Mutating a minibinder against PqqD

A lysine stands out on an exposed strand of the target, the pyrroloquinoline quinone biosynthesis peptide chaperone PqqD, placing a positive charge between hydrophobic neighbours.

Target sequence: MTSPTLPTPEHRYVINPLFLFRWEASQNAHVLLYPEGVVKLNASAASILKLCNGTYNVTQMVDHLSERYDGSPRELIGQSLIKFLEAADAKGWINAVA

Starting binder, 93 residues: SEEERLERRFRRRYPRVIRELMRFYRERGLEGNPAARRLRRELEREDPSDAFRAFRRLRREAAERDRAAERSDGGFDPAGVIVYPRASFFLLL

Modelled complex:
Amino acid sequence: MTSPTLPTPEHRYVINPLFLFRWEASQNAHVLLYPEGVVKLNASAASILKLCNGTYNVTQMVDHLSERYDGSPRELIGQSLIKFLEAADAKGWINAVA
Amino acid sequence: SEEERLERRFRRRYPRVIRELMRFYRERGLEGNPAARRLRRELEREDPSDAFRAFRRLRREAAERDRAAERSDGGFDPAGVIVYPRASFFLLL
């Protein structure tokens, strides 16, 4: 069990208000713009960030992603999601909220 | 050439996109935020042609990673993102 000793199952996330998250047609991808740089996202990362609007906790995010990625085991989706959230939080892309 | 055309388009857009980005921060009440102010100064001082050339070099270096991600994209894999270390590169996207 690497269940989050993290406070994440009940936590919700929002994208850092300094970050612009939007679709860029010329790149066929979503991007995050922040003061120190820009991130070109893949479809999986963008799917996570679309759920980082204060509405969904981590469990609900796994539910939504499992429906979209039904060819992937739920446990692996959960593990990848948690790793992404930890890295994104550490980089300041997202903030945990109540 | 195609590259020259892209660079000319980028240079033409550069002041407008800076204004749009600063408007984004103003509408969120972040115009006075130190990071947003530093970004504005950085973008205003940066030579657009240098930014364009740096972006193209970095993108070539990332191209193989994009191809590998496409080949393995059968499931959920959020780690395959490309980080560009200069905010001005947003103007090239």

All structures and effects here come from computation, not experiment. Each step mutates the parent, the best binder so far. Residues belong to the binder unless marked as the target's.

1. Q: Arg59 has no steady contact, while Tyr84 pairs backbones with target Val38 and touches target Lys40. Where does Arg59Ala with Tyr84Pro land relative to the parent? A: Far below it in predicted binding. No reliable pose emerges. Proline lacks an amide hydrogen, so it may break the strand pairing.

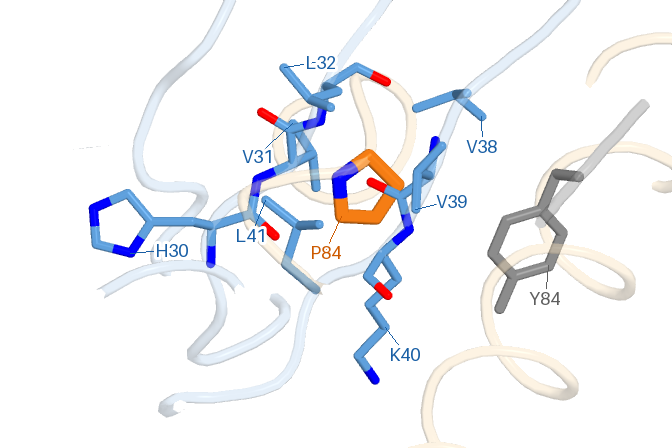
Tyr84Pro is overlaid on the parent pose near target Val38 and Lys40, with the old side chain gray, the new orange and the target blue. In every panel, a dashed line is a polar contact in that particular model; a bond that most other predictions lack is treated as absent in the text.

2. Q: Leu21 touches target Leu33, while Ile82 and Tyr84 pair with target Lys40 and Val38. Which way do Leu21Lys, Ile82Thr and Tyr84Leu move binding? A: Sharply downward, in the model. The binder finds no convincing placement, perhaps because lysine brings charge into a hydrophobic contact.

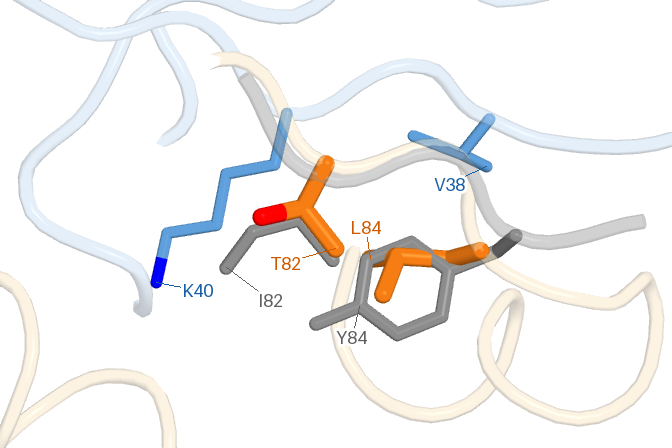
Tyr84Leu and Ile82Thr appear beside target Val38 and Lys40.

3. Q: Leu21 rests on target Leu33, Gly80 grazes target Asn42, and Arg86 brushes target Glu36 and Gly37. Do Leu21Thr, Gly80Tyr and Arg86Asn gain affinity? A: No, predicted affinity falls steeply. The pose becomes uncertain. Threonine offers less hydrophobic surface, and tyrosine may crowd the loop.

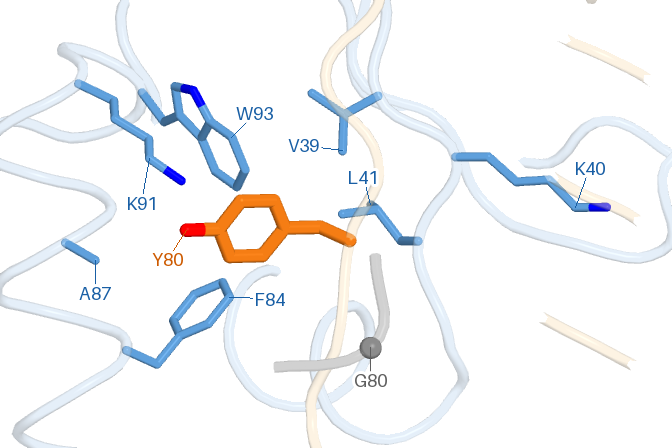
Gly80Tyr is overlaid near target Val39, Leu41 and Trp93.

4. Q: Asp77 hydrogen-bonds through its backbone to target Asn42 and Ser44, and Ala87 skims target Leu33, Tyr34 and Gly37. With Asp77Ser and Ala87Val, is binding stronger or weaker? A: Neither; it is predicted to be about equal, so the parent stays. Ser77 keeps the backbone bonds, which need no particular side chain. Val87 meets target Leu33, Pro35 and Gly37 without evident benefit.

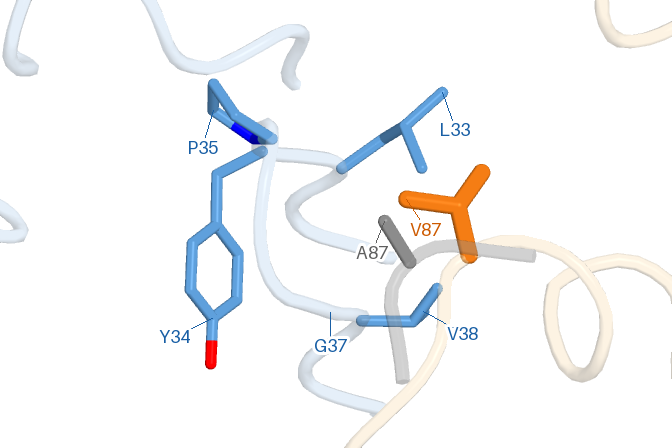
Ala87Val appears with target Leu33, Pro35 and Gly37.

5. Q: Arg59 lacks a lasting contact, and Pro85 and Arg86 only graze target Glu36 and Gly37. Would you expect Arg59Glu, Pro85Thr and Arg86Lys to loosen the hold? A: Yes, the modelled hold loosens greatly. No dependable pose remains, which such light contacts do not explain.

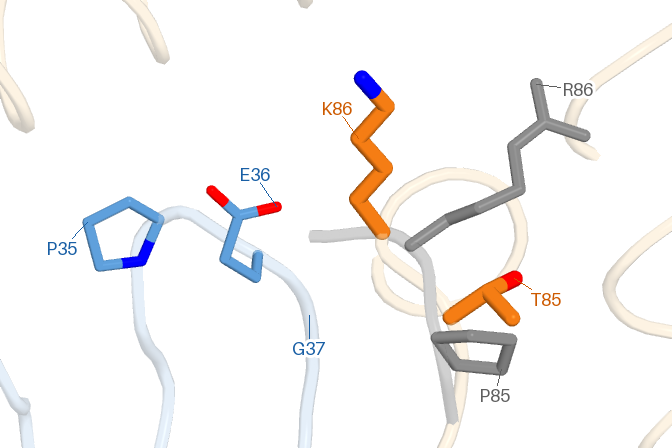
Arg86Lys and Pro85Thr appear beside target Pro35, Glu36 and Gly37.

6. Q: Asp66 just reaches target Lys40, while Ala69 and Leu91 make no steady contact. Do Asp66Ser, Ala69Val and Leu91Ser make a weaker or stronger partner? A: Stronger, by prediction, and this becomes the parent. Ser66 hydrogen-bonds to target Lys40, Val69 rests against target Asn42, and Ser91 stays free. Elsewhere, Val17 gains target Leu33, and Glu20 gains target Leu20 and Arg22. A closer helix fit may contribute.

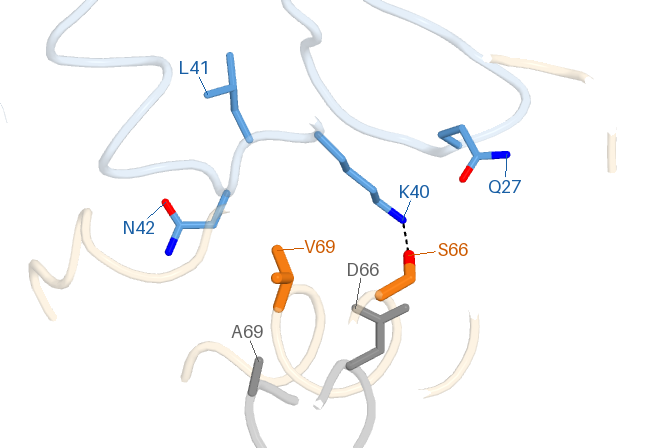
Asp66Ser and Ala69Val appear near target Lys40 and Asn42, with the old binder overlaid on the new pose.

7. Q: Arg28 brushes target Pro17, Asn33 touches target Leu18, and Ser66 bonds to target Lys40. Where do Arg28Gln, Asn33Leu and Ser66Asp land relative to the parent? A: Far below it, as computed. The complex is poorly defined. Losing the serine bond may hurt, but the starting binder docks with Asp66, so the other mutations probably matter.

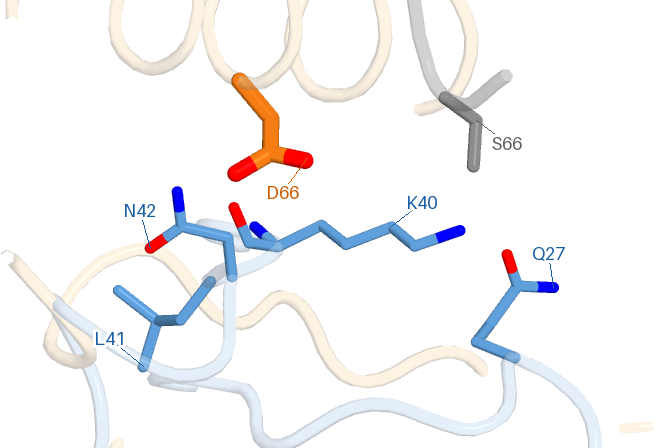
Ser66Asp is overlaid near target Gln27 and Lys40.

8. Q: Ile82 and Tyr84 pair with target Lys40 and Val38, while Val83 touches target Val39 and Trp93. Which way do Ile82Val, Val83Glu and Tyr84Leu move binding? A: Upward: predicted binding improves, and all three carry forward. The pairing survives, and Glu83 keeps valine's contacts while forming a salt bridge with target Lys91. That charge pair plausibly helps, although Val69 also gains contacts and Glu20 loses some.

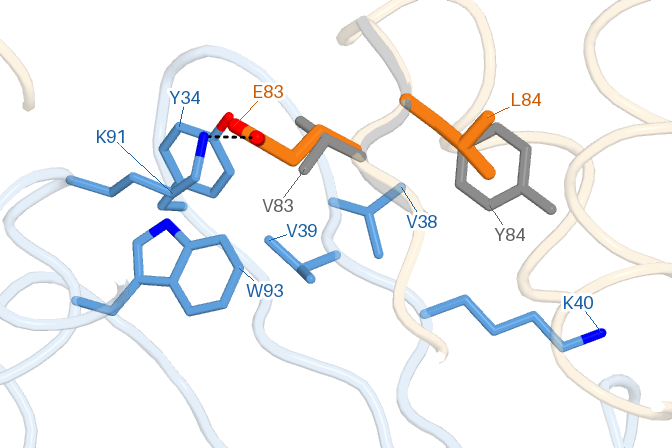
Val83Glu and Tyr84Leu appear with target Val38, Val39, Lys91 and Trp93.

9. Q: Tyr25 bonds to the backbone of target Leu18 and touches target Pro35, while Leu92 contacts target Glu24, Ser26 and Val38. Do Tyr25Trp and Leu92Ile raise affinity? A: No, expected affinity drops heavily. No clear pose forms. Tryptophan lacks tyrosine's hydroxyl, and isoleucine branches closer to the backbone, so either could spoil the fit.

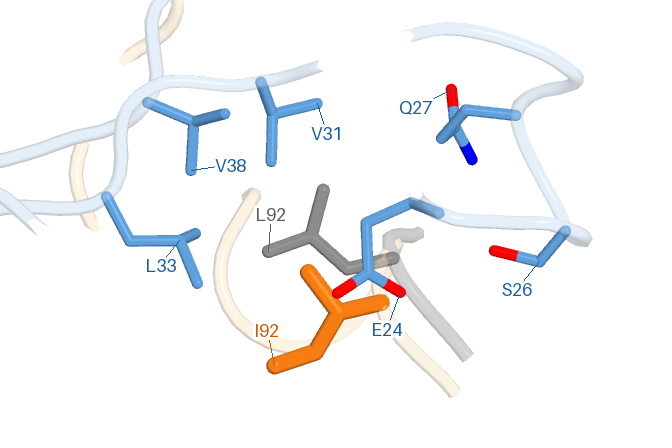
Leu92Ile appears near target Glu24, Ser26 and Val38.

10. Q: Leu84 pairs with target Val38, Leu92 touches target Glu24 and Val38, and the Leu92 and Leu93 backbones bond to target Ser26. With Leu84Pro, Leu92Tyr and Leu93Met, is binding stronger or weaker? A: Much weaker, the model predicts. Placement is unreliable. As in step 1, proline may interrupt the strand.

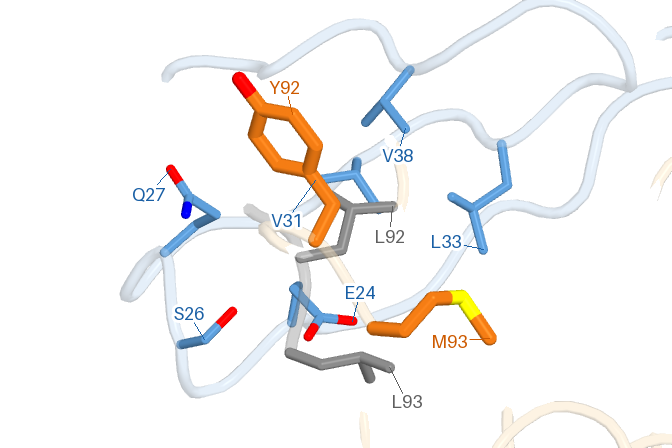
Leu92Tyr and Leu93Met appear near target Glu24, Ser26 and Val31.

11. Q: Leu39 touches target Pro35, Glu70 forms a salt bridge with target Lys40, and Asp73 contacts target Asn42 and bonds to target Ala43. Would Leu39Val, Glu70Leu and Asp73Pro loosen the hold? A: Yes, severely, by prediction. No settled pose appears, possibly because leucine and proline cannot replace those polar bonds.

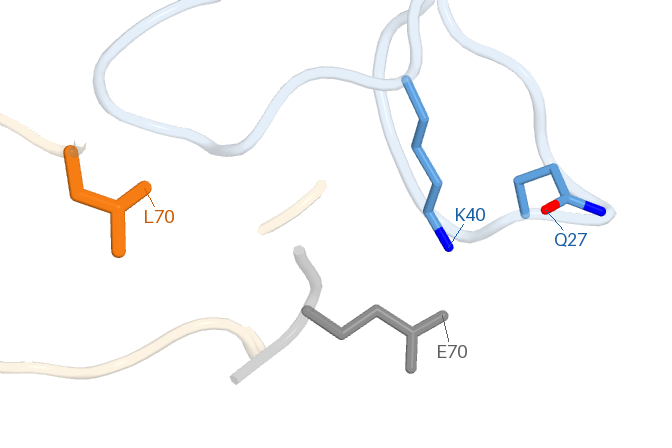
Glu70Leu is overlaid near target Gln27 and Lys40.

12. Q: Phe24 lies against target Phe19 and Leu20, Val69 against target Lys40 through Asn42, and Leu84 against target Val38. Do Phe24Arg, Val69Arg and Leu84Tyr make a weaker or stronger partner? A: Far weaker, as modelled. Docking is uncertain. Earlier parents tolerate Tyr84, so suspicion falls on the arginines, one facing hydrophobic residues and the other a like charge.

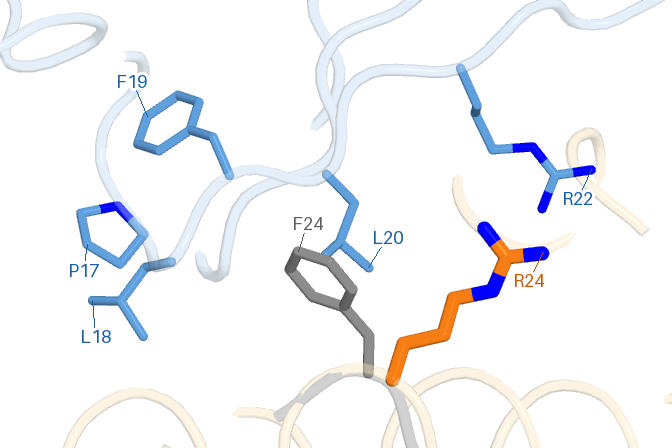
Phe24Arg appears with target Phe19, Leu20 and Arg22.

13. Q: Pro15 has no regular contact, and Gly80 pairs backbones with target Asn42. Where do Pro15Leu and Gly80Asn land relative to the parent? A: Above it in predicted binding, giving a new parent. Leu15 stays off the target, and Asn80 keeps a backbone bond to target Asn42. Glu20 regains target Leu20 and Arg22, and Val81 meets target Val39. Removing proline may steady the first helix, though neither mutation is tested alone.

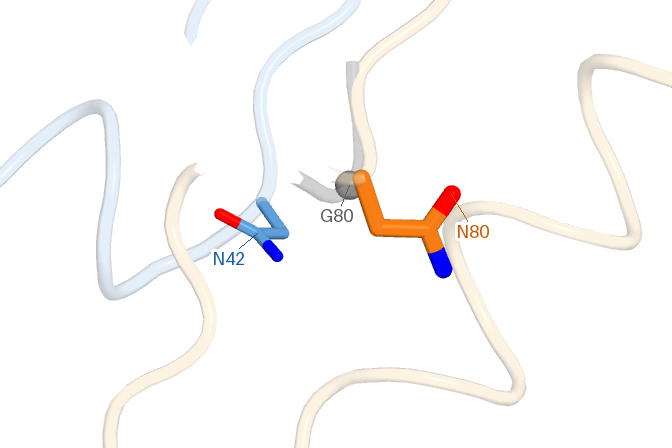
Gly80Asn appears beside target Asn42.

14. Q: Pro78 nestles among target Ser44, Ala45, Ile48, Ser80 and Phe84, Glu83 bridges to target Lys91, and Leu93 touches target Glu24, Val31 and Leu33. Which way do Pro78Arg, Glu83Tyr and Leu93Trp move binding? A: Steeply downward, as computed. Arg78 and Trp93 trade packing for backbone bonds, and Tyr83 keeps its packing without the salt bridge. Any of these losses could contribute.

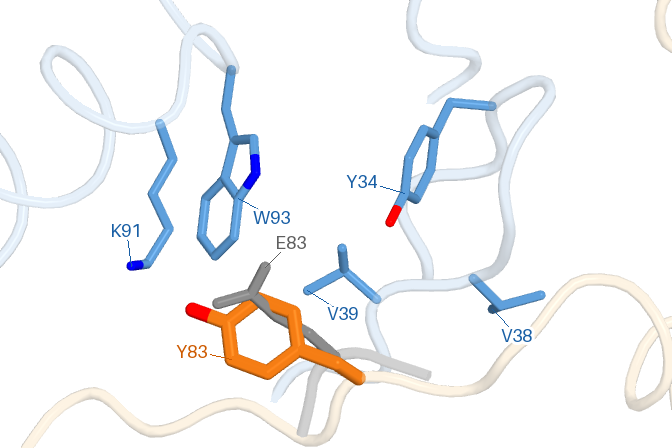
Glu83Tyr appears with target Val39, Lys91 and Trp93.

15. Q: Leu30 and Asn33 touch target Pro17 and Leu18 respectively, and Val82 pairs with target Lys40. Do Leu30Ile, Asn33Lys and Val82Ala gain affinity? A: No, predicted affinity is much lower. The binder shifts: Ile30 loses contact, Lys33 only grazes target Asn95, and Ala82 scarcely reaches target Lys40. Alanine's weak preference for strands may be partly responsible.

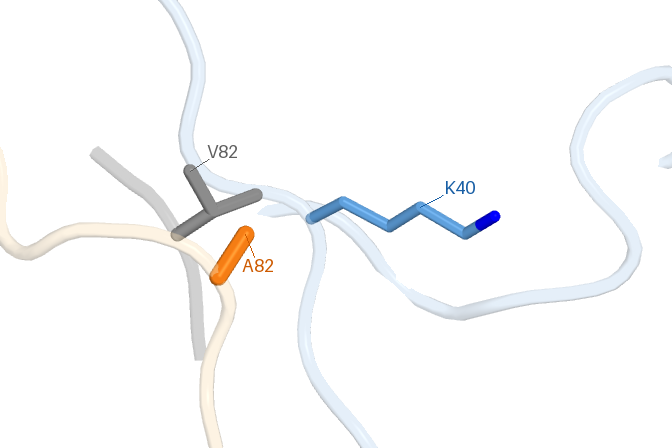
Val82Ala appears beside target Lys40.

16. Q: Ser66 bonds to target Gln27 and Lys40, Glu70 bridges to that lysine, and Val82 pairs with its backbone. With Ser66Asp, Glu70Tyr and Val82Tyr, is binding stronger or weaker? A: Weaker, by prediction. Tyr82 keeps the pairing, but Asp66 and Tyr70 lose touch with the target, suggesting that the helix's polar contacts matter.

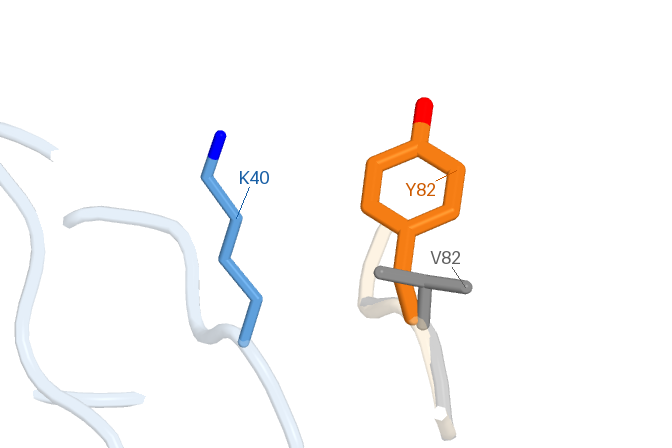
Val82Tyr appears beside target Lys40.

17. Q: Ala35 touches target Pro35, Arg38 bridges to target Glu36, and Phe76 sits among target Ser44, Ile48, Leu65, Tyr69, Ile77 and Ser80. Would Ala35Met, Arg38Met and Phe76Ser loosen the hold? A: Yes, the computed hold loosens greatly. No trustworthy pose results. Serine probably leaves the pocket unfilled, and methionine cannot keep the salt bridge.

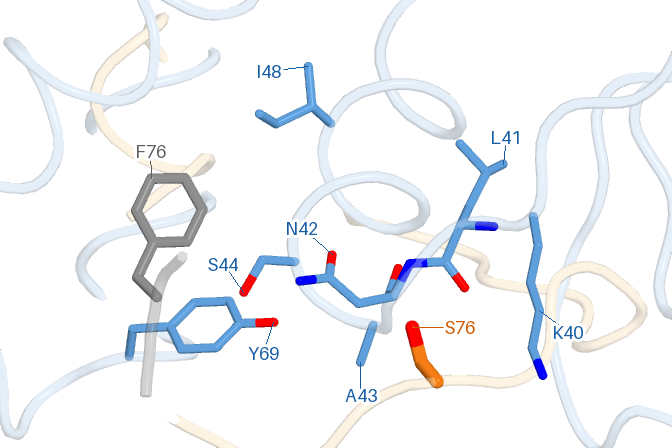
Phe76Ser is overlaid near target Ser44, Ile48 and Tyr69.

18. Q: Val82 pairs with target Lys40, Glu83 bridges to target Lys91, and Phe89 covers target Leu33, Gly37 and Val38. Do Val82Ile, Glu83Val and Phe89Leu make a weaker or stronger partner? A: Weaker, the model suggests. Ile82 still pairs, Val83 touches only target Trp93, and Leu89 moves to target Glu24, Ser26 and Gln27. The lost salt bridge and aromatic cover are both plausible causes.

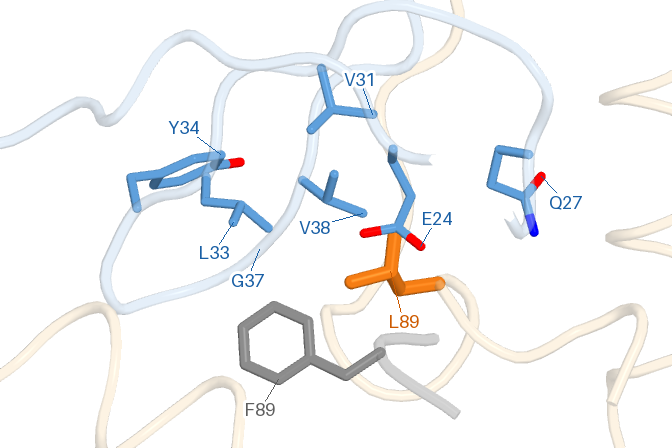
Phe89Leu appears with target Glu24, Gln27, Leu33 and Val38.

19. Q: Asn33 touches target Leu18, Asp73 bonds to the backbone of target Ala43, and Phe76 fills the pocket by target Ile48. Where do Asn33Asp, Asp73Thr and Phe76Tyr land relative to the parent? A: Far below it in predicted binding. The pose is unresolved. Burying a hydroxyl may be costly, though either other mutation could matter.

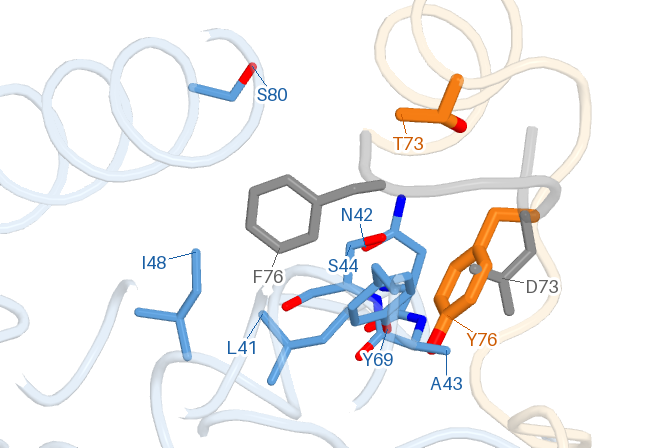
Phe76Tyr and Asp73Thr are overlaid near target Ala43, Ile48 and Tyr69.

The best design comes from step 13 and is predicted to bind far better than the start. It carries Pro15Leu, Asp66Ser, Ala69Val, Gly80Asn, Ile82Val, Val83Glu, Tyr84Leu and Leu91Ser.

Final sequence: SEEERLERRFRRRYLRVIRELMRFYRERGLEGNPAARRLRRELEREDPSDAFRAFRRLRREAAERSRAVERSDGGFDPANVVELPRASFFSLL

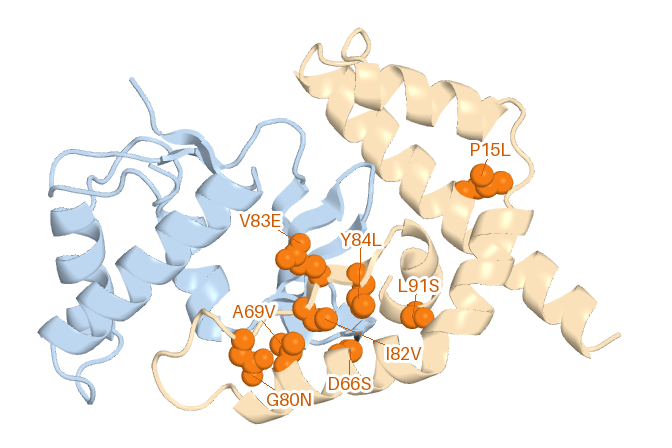
The final complex shows the target in pale blue and the binder in pale orange, with side chains changed from the start as orange spheres.

What does this target want? Since the mutations come in groups, individual preferences are inferences. The predictions favor a binder strand paired with target Val38 and Lys40, with strand formers such as valine at 82 and leucine or tyrosine at 84. They favor polar partners for the target's lysines: Ser66 and Glu70 for target Lys40, and Glu83 for target Lys91.

Around that strand, they favor hydrophobic packing: Phe76 and Pro78 against the target's helices, Val81 by target Trp93, Leu21 and Phe89 on target Leu33, and Phe24 and Tyr25 along target Leu18 through Leu20. They disfavor designs that put proline at 84, place positive charge at 21, 24, 69 or 78, bring a hydroxyl into the Phe76 pocket, or strip the target's lysines of their partners.